# Nanobody replacements at a mixed apolar and charged site

The site on this DUF192 domain-containing protein from Rosistilla posed a problem of mixed chemistry. A nanobody had to cover proline, phenylalanine, cysteine and valine side chains on loops and strands while accommodating a glutamate and a lysine. All structures and binding outcomes described here were computed, and none was measured.

Target sequence: MNDLNPYASPPPIEESPGLLMHRDTRVARGLLHRTITFAEPFQAQLDYDGKYFRQRVYVGQICVWHRISWLRIHPRIDFVWPAEVAGTAKPGRIEMKFNHLLQIVRFTVYCDGVVIYDERKGMLTTA

Starting nanobody: DVQLQASGGGSVQAGGSLRLSCVASQNLSIGAILGWYRQVPGSQRERVALILLSLKLYAGSVEGRFTISRDNAKNSIYLQMNNLKPEDSAVYYCRALDGGEYWGQGTQVTVSS

Predicted complex (target, then binder):
């Protein structure tokens, strides 16, 4: 349990293949939630809320996925990006990793198999 | 600094086809976000198509008629425009997001009734 450093500034983001870095992407983070406001590849707000016994995902005001999670936290969520944001409906995926304190330590968002947000690469410095 | 050179515009009758090309002066990263935008006088520039790796996105008004593609060997992106309509008339600009934001100079597309 010695590798957590929640108070350190994230390392600067370096360009790498497959990393999406758009200066206007904004993220609000909590222990059990993420709100990601995309400017690229499309304008959308994705909300993940995992508090209590439920996991819920919204795109804008549309609930695209939910489950009761009192026995199991689902680290992989398959959903649909609505046509209103993606032009046509596209498959979406959220992948998460948790530490031993059940805090989210990695949050990755896909559109049609392509990573559009990945927290491990330090994309979360400011809005 | 990346320079983008757009070409392939012209005049065509409604129902016709055009293919736009955009050549970058330097190799673009495989993760670059590349796209085509268009603008008519008096309006804001609007996104027409975008390509990111295998992900392709289109404006609803062009879905099924336009196809974006990328040729990494030629450092180029293309927009195949089929079944053109008069409302597609605009100046078309290519754009690259690759560490910075870069725009081509634009190429005029005119579709007559």
């Amino acid at each position: 349990m010695n590798d957590l450093n929640p108070y350190a500034s994230p390392p600067p983001i370096e360009e790498s293949p497959g990393l999406l870095m758009h200066r206007d992407t904004r993220v609000a983070r909590g222990l059990l939630h993420r709100t990601i406001t995309f400017a690229e590849p499309f304008q959308a707000q994705l909300d993940y809320d995992g508090k209590y016994f439920r996991q819920r995902v919204y795109v804008g005001q549309i609930c695209v996925w939910h489950r009761i999670s009192w026995l199991r936290i689902h680290p992989r969520i398959d959903f649909v990006w609505p046509a209103e944001v993606a032009g046509t409906a596209k498959p979406g995926r959220i992948e998460m990793k948790f530490n031993h304190l059940l805090q989210i330590v990695r949050f990755t968002v896909y559109c049609d198999g392509v990573v559009i947000y990945d927290e491990r690469k330090g994309m979360l410095t400011t809005a | 600094d990346v320079q983008l050179q757009a070409s392939g515009g012209g005049s065509v009758q409604a129902g016709g086809s055009l293919r736009l090309s955009c050549v970058a002066s330097q190799n673009l990263s495989i993760g670059a976000i590349l796209g085509w935008y268009r603008q008519v006088p008096g309006s804001q520039r609007e996104r027409v198509a975008l390509i990111l790796l295998s992900l392709k996105l289109y404006a609803g008004s062009v879905e099924g008629r336009f196809t974006i593609s990328r040729d990494n060997a030629k450092n180029s992106i293309y927009l195949q425009m089929n079944n053109l309509k008069p409302e597609d008339s605009a100046v078309y600009y290519c754009r690259a997001l690759d560490g910075g934001e870069y725009w081509g100079q634009g190429t005029q597309v005119t579709v007559s009734s």

Numbering runs sequentially along each chain rather than by an antibody scheme. All replacements were made in the nanobody, and each variant was compared with the template, the best design up to that point.

Initially, the nanobody's CDR2 leucines lay against target Pro41, Phe42, Lys90, Cys111 and Val114. Its Arg47 (framework) and Arg95 (CDR3) formed salt bridges with target Glu40.

## 1. Leu52Ile and Leu57Trp

In CDR2, Leu52 had touched target Val114, and Leu57 target Pro41, Phe42 and Lys90. Predicted affinity decreased sharply. No reliable pose emerged; the bulky indole or the β-branched isoleucine may have fitted poorly.

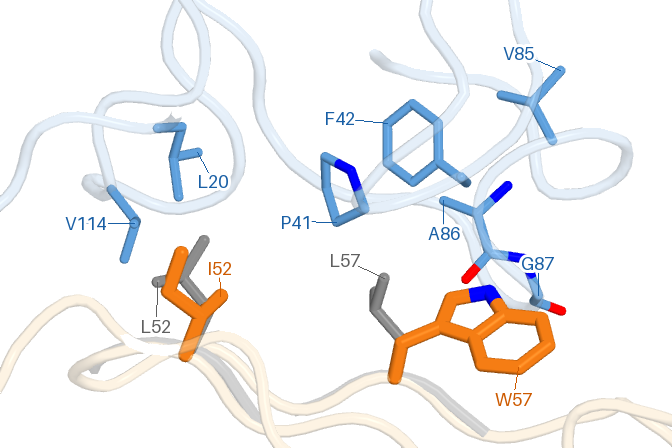
Leu57Trp and Leu52Ile on the template pose, with old side chains gray, new ones orange, and target residues including Pro41, Phe42 and Val114 blue. Dashes in these pictures mark polar contacts in a single prediction; the discussion ignores those that don't recur across predictions.

## 2. Leu53Thr and Gly99Ser

Leu53 (CDR2) had rested on target Val114, while Gly99 (CDR3) had no steady partner. Computed binding went far down. The complex could not be modelled confidently, leaving the cause unresolved.

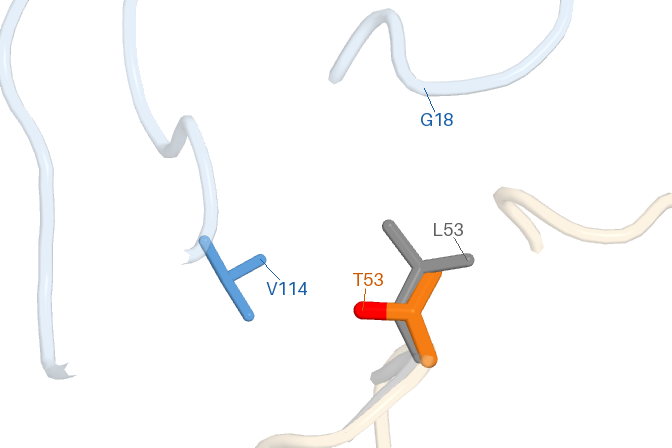
Leu53Thr on the template pose, near target Gly18 and Val114.

## 3. Leu50His, Ser54Tyr and Asp98Asn

In CDR2, Leu50 had covered target Pro41 and Ser54 had grazed target Asp112 and Val114; Asp98 (CDR3) lacked steady contacts. The calculation strongly disfavored this variant and gave no dependable pose. A polar imidazole against proline, or crowding by tyrosine, could have been responsible.

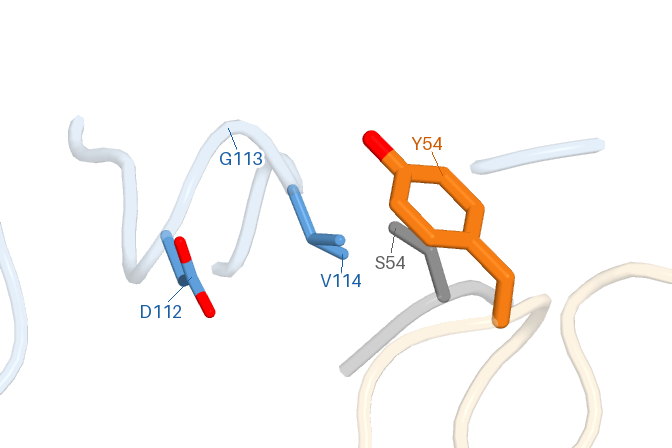
Ser54Tyr on the template pose, near target Asp112, Gly113 and Val114.

## 4. Gly31Ala, Leu55Phe and Leu57Met

Gly31 (CDR1) had no steady contact. Leu55 (CDR2) had bridged target Pro41, Cys111 and Val114, and Leu57 had met target Pro41, Phe42 and Lys90. The variant was predicted to bind much more weakly, with no settled pose. Both leucine replacements were hydrophobic, suggesting that shape also mattered.

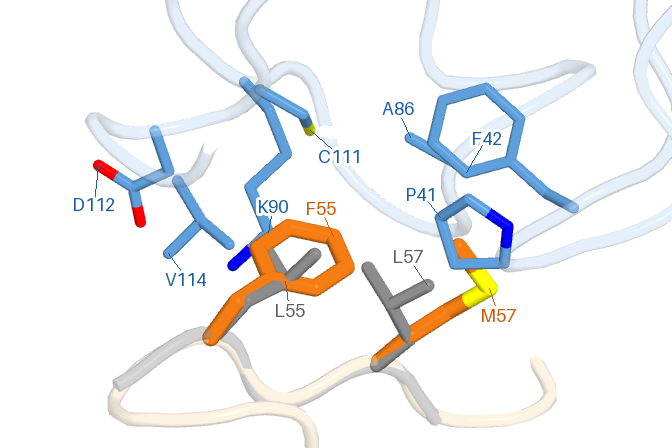
Leu55Phe and Leu57Met on the template pose, near target Pro41, Phe42 and Cys111.

## 5. Leu55Tyr and Lys56Val

Leu55 had contacted target Pro41, Cys111 and Val114, while the Lys56 backbone hydrogen-bonded to target Lys90. Predicted affinity fell steeply, and placement became uncertain. Valine can supply the same backbone bond, so the larger ring at 55 seemed the likelier cause.

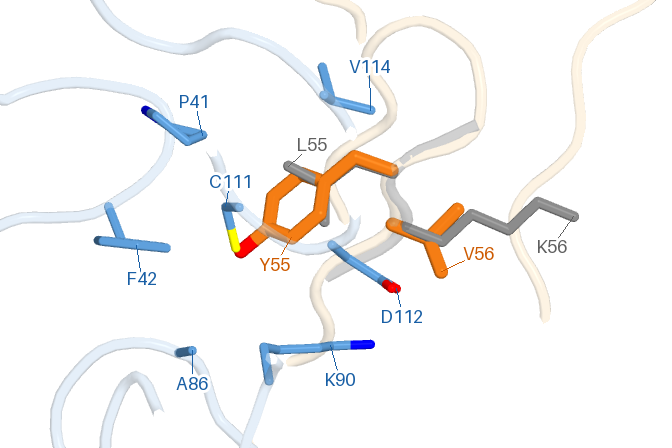
Leu55Tyr and Lys56Val on the template pose, near target Pro41, Lys90 and Val114.

## 6. Ile33Val and Leu97Ser

Ile33 (CDR1) and Leu97 (CDR3) had both lain against target Glu40, with Leu97 also reaching target His22. Computed binding dropped greatly. No trustworthy pose remained, perhaps because the smaller side chains removed packing around the glutamate's salt bridges.

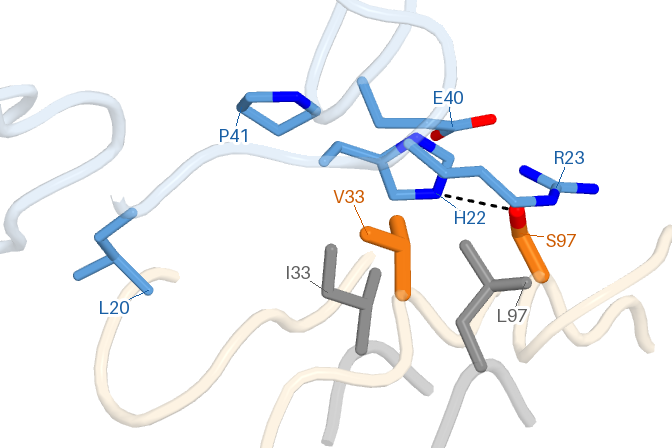
Leu97Ser and Ile33Val near target His22, Glu40 and Pro41.

## 7. Leu53Arg and Asp98Thr

Leu53 had leaned on target Val114, and Asp98 had no steady partner. Predicted affinity increased, and this variant became the template. Arg53 only brushed Val114 and Thr98 made no lasting contact, so the contacts did not explain the gain. A more positive charge may have suited the site's acidic residues.

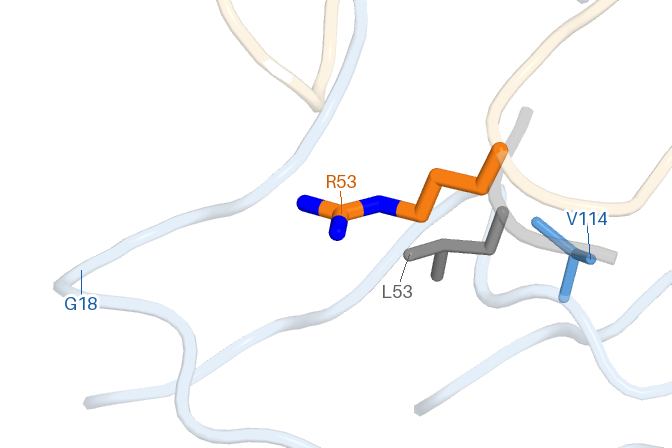
Leu53Arg near target Gly18 and Val114.

## 8. Leu50Thr, Leu52Met and Tyr58Arg

Leu50 had touched target Pro41 and Leu52 target Val114, while Tyr58 (CDR2) skimmed target Ala86 and Gly87. Much weaker binding was predicted, without a reliable pose. Threonine may have covered the proline poorly, although its effect was not isolated.

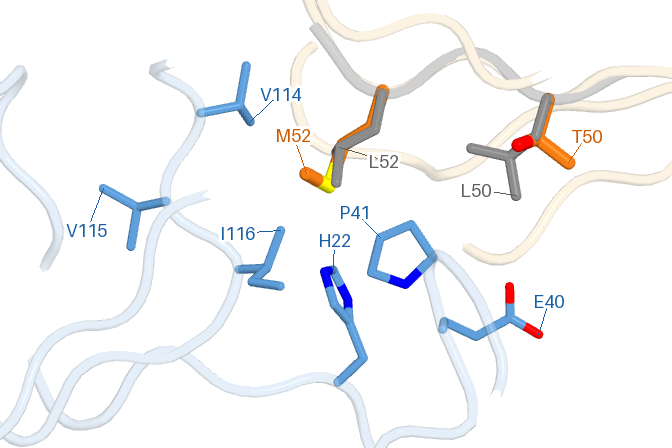
Leu52Met and Leu50Thr on the template pose, near target Pro41 and Val114.

## 9. Leu52Val and Leu55Ile

Both leucines had contacted target Val114, and Leu55 also target Pro41 and Cys111. The pair was heavily disfavored by the calculation, which could not place the nanobody confidently. Branching nearer the backbone may have spoiled the fit despite conserving apolar character.

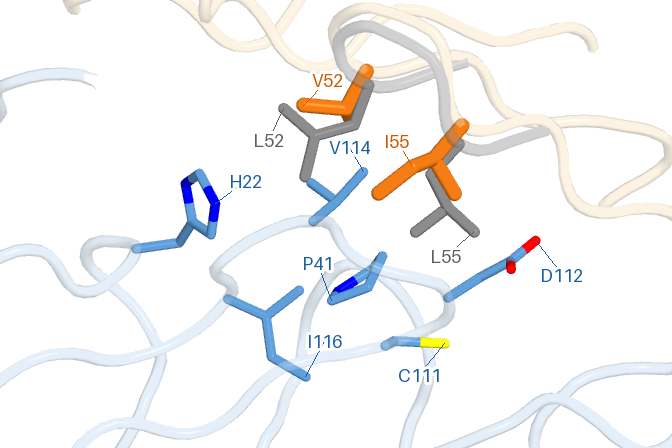
Leu55Ile and Leu52Val on the template pose, near target Pro41, Cys111 and Val114.

## 10. Gly31Ala and Leu52Tyr

Gly31 had lacked a steady partner, and Leu52 had sat against target Val114. This variant was predicted to bind more tightly and became the template. The pose shifted: Tyr52 kept the Val114 contact, Leu57 regained packing against target Lys90, and Ala31 remained unengaged. The ring may have offered a broader apolar face, but neither replacement was tested alone.

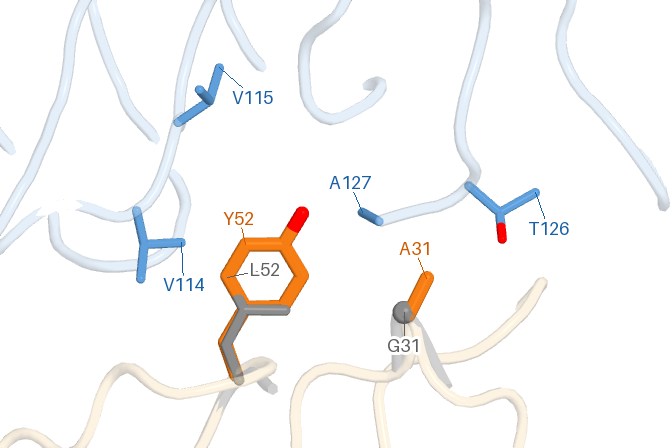
Leu52Tyr and Gly31Ala near target Val114, Val115 and Ala127, with the earlier binder overlaid on the new pose.

## 11. Leu34Gln and Thr98Ser

Neither Leu34 (CDR1) nor Thr98 had steadily touched the target. Computed binding was essentially unchanged, and the template was kept. The new residues were equally unengaged, consistent with tolerance outside the interface.

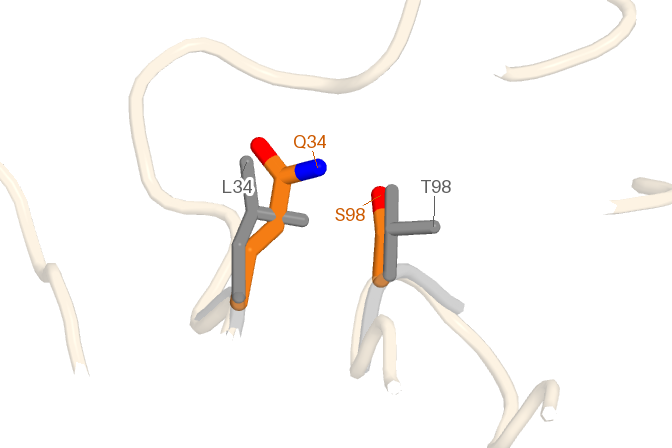
Thr98Ser and Leu34Gln, with no target residue close enough to draw.

## 12. Ala32Leu and Leu50Met

Ala32 (CDR1) had no steady contact, whereas Leu50 had covered target Pro41. Predicted affinity decreased greatly. In a shifted pose, Met50 still met Pro41, Leu32 grazed target Leu20, and the Gly99 backbone gained a hydrogen bond to target Arg23. These contacts did not account for the loss.

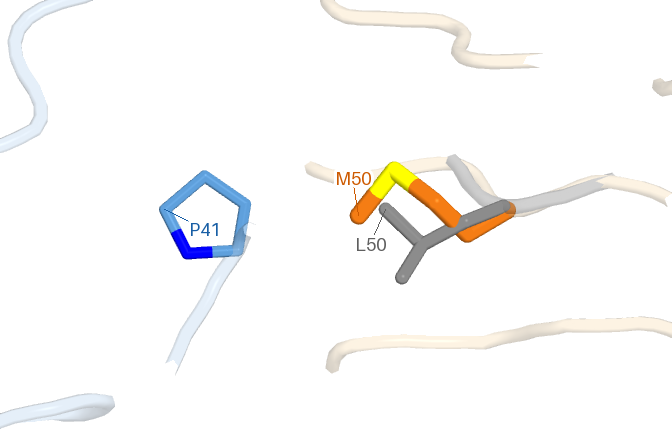
Leu50Met beside target Pro41, with the earlier binder overlaid on the new pose.

## 13. Leu55Tyr and Arg95Asn

Leu55 had spanned target Pro41, Cys111 and Val114, and Arg95 had paired with target Glu40. Computed binding went down sharply, leaving no credible pose. Neutral asparagine cannot form that salt bridge, and tyrosine may have crowded the apolar patch.

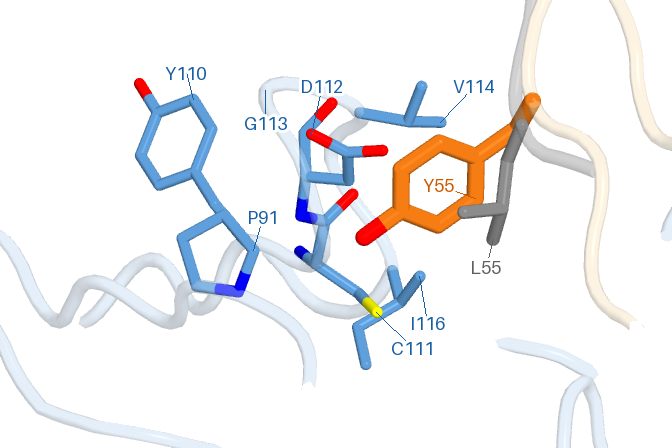
Leu55Tyr on the template pose, near target Cys111, Asp112 and Val114.

## 14. Lys56Ile, Tyr58Phe and Gly99Trp

The Lys56 backbone had bonded to target Lys90, Tyr58 had brushed target Ala86, Gly87 and Thr88, and Gly99 had no steady partner. The calculation favored this variant, which became the template. Ile56 and Phe58 preserved those contacts, and Trp99 lightly touched target Arg23. Removing a positive charge near Lys90, or a hydroxyl that is costly to desolvate, may have helped.

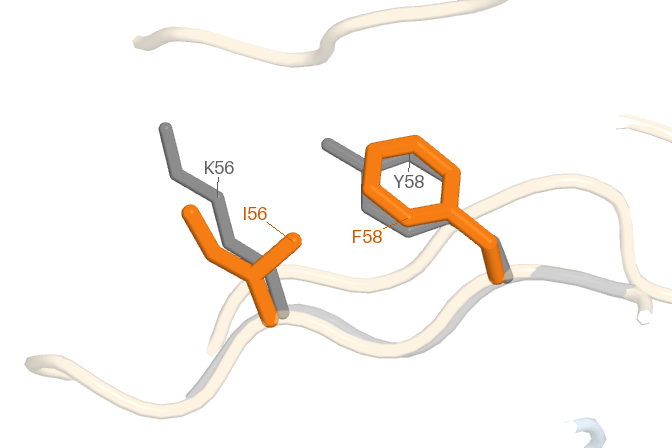
Tyr58Phe and Lys56Ile, with no target residue close enough to draw.

## 15. Ser54Asp and Phe58Tyr

Ser54 had grazed target Val114, and Phe58 target Ala86 through Thr88. The variant was predicted to bind more weakly. Its unchanged contacts offered no explanation, though a carboxylate beside valine or the restored hydroxyl might have been unfavorable.

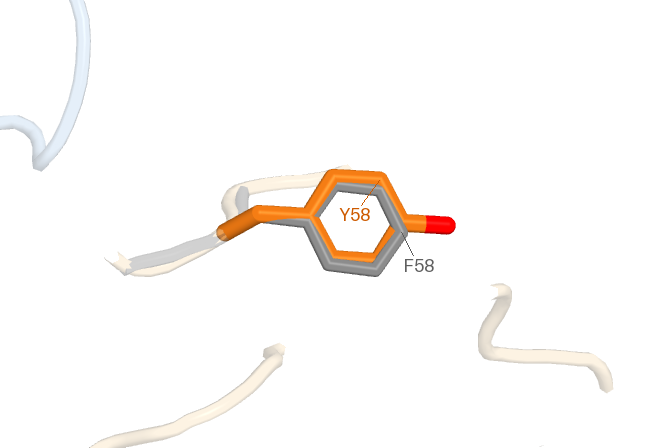
Phe58Tyr, with the earlier binder overlaid on the new pose and no target residue drawn.

## 16. Ile56Lys and Phe58Tyr

Ile56 had bonded through its backbone to target Lys90, and Phe58 had skimmed target Ala86 through Thr88. Computed binding went down. The pose shifted, but these contacts persisted. Sharing Phe58Tyr with variant 15 suggested, without proving, a preference for phenylalanine.

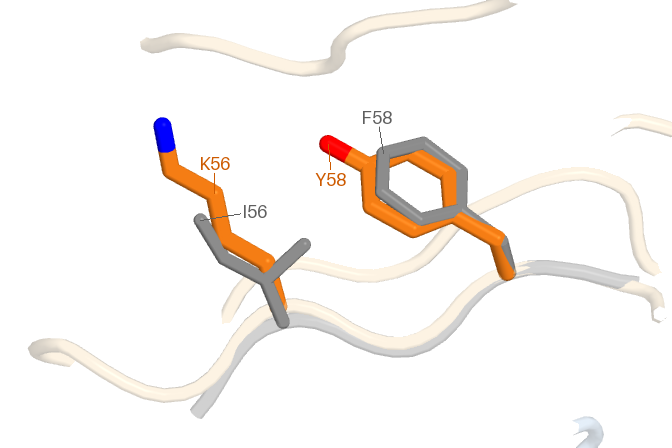
Phe58Tyr and Ile56Lys, with the earlier binder overlaid on the new pose and no target residue drawn.

## 17. Leu50Arg and Leu55Lys

Both leucines had rested on target Pro41, with Leu55 extending to target Cys111 and Val114. A large decrease in predicted affinity followed. No reliable pose was found, plausibly because burying charges against this apolar patch was costly.

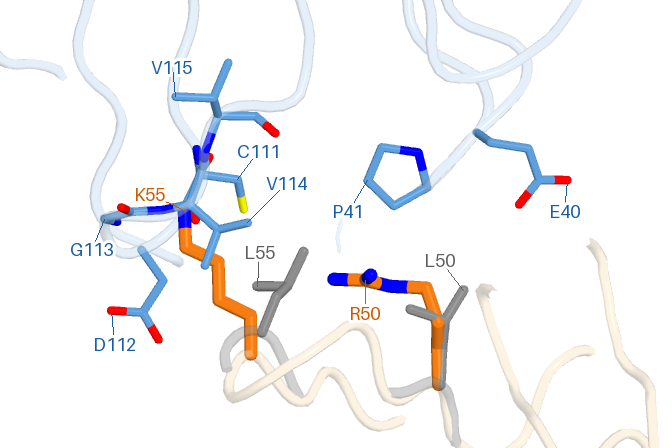
Leu55Lys and Leu50Arg on the template pose, near target Glu40, Pro41 and Val114.

## The final design and the site's preferences

Variant 14 was the best overall and was predicted to bind far more tightly than the start. It carried Gly31Ala, Leu52Tyr, Leu53Arg, Lys56Ile, Tyr58Phe, Asp98Thr and Gly99Trp.

Final nanobody: DVQLQASGGGSVQAGGSLRLSCVASQNLSIAAILGWYRQVPGSQRERVALIYRSLILFAGSVEGRFTISRDNAKNSIYLQMNNLKPEDSAVYYCRALTWGEYWGQGTQVTVSS

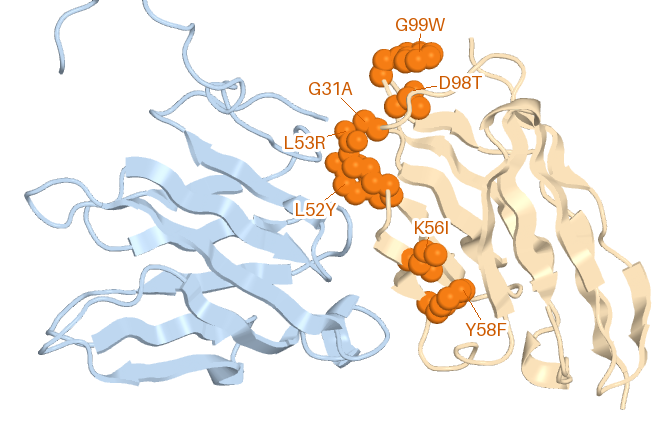
The final complex, with the target pale blue, the binder pale orange, and side chains differing from the start as orange spheres.

In the final model, nanobody Ile33 and Tyr52 also reached target Met21. Framework Arg47 bonded to the backbone of target Pro41 and Ala86 instead of pairing with Glu40, and framework Gly60 shared a backbone hydrogen bond with target Gly87.

The predictions favored keeping nanobody leucines at 50, 55 and 57 around target Pro41, with Arg95 pairing with target Glu40 and Ile33 and Leu97 flanking it. Predicted gains came at the margins, in combinations that included tyrosine at 52, arginine at 53, and apolar residues at 56 and 58. Every variant that altered the three central leucines was strongly disfavored, although always alongside other replacements. The calculations thus argued against charge, aromatic bulk or altered branching at those positions, and against shortening the side chains around the target's glutamate.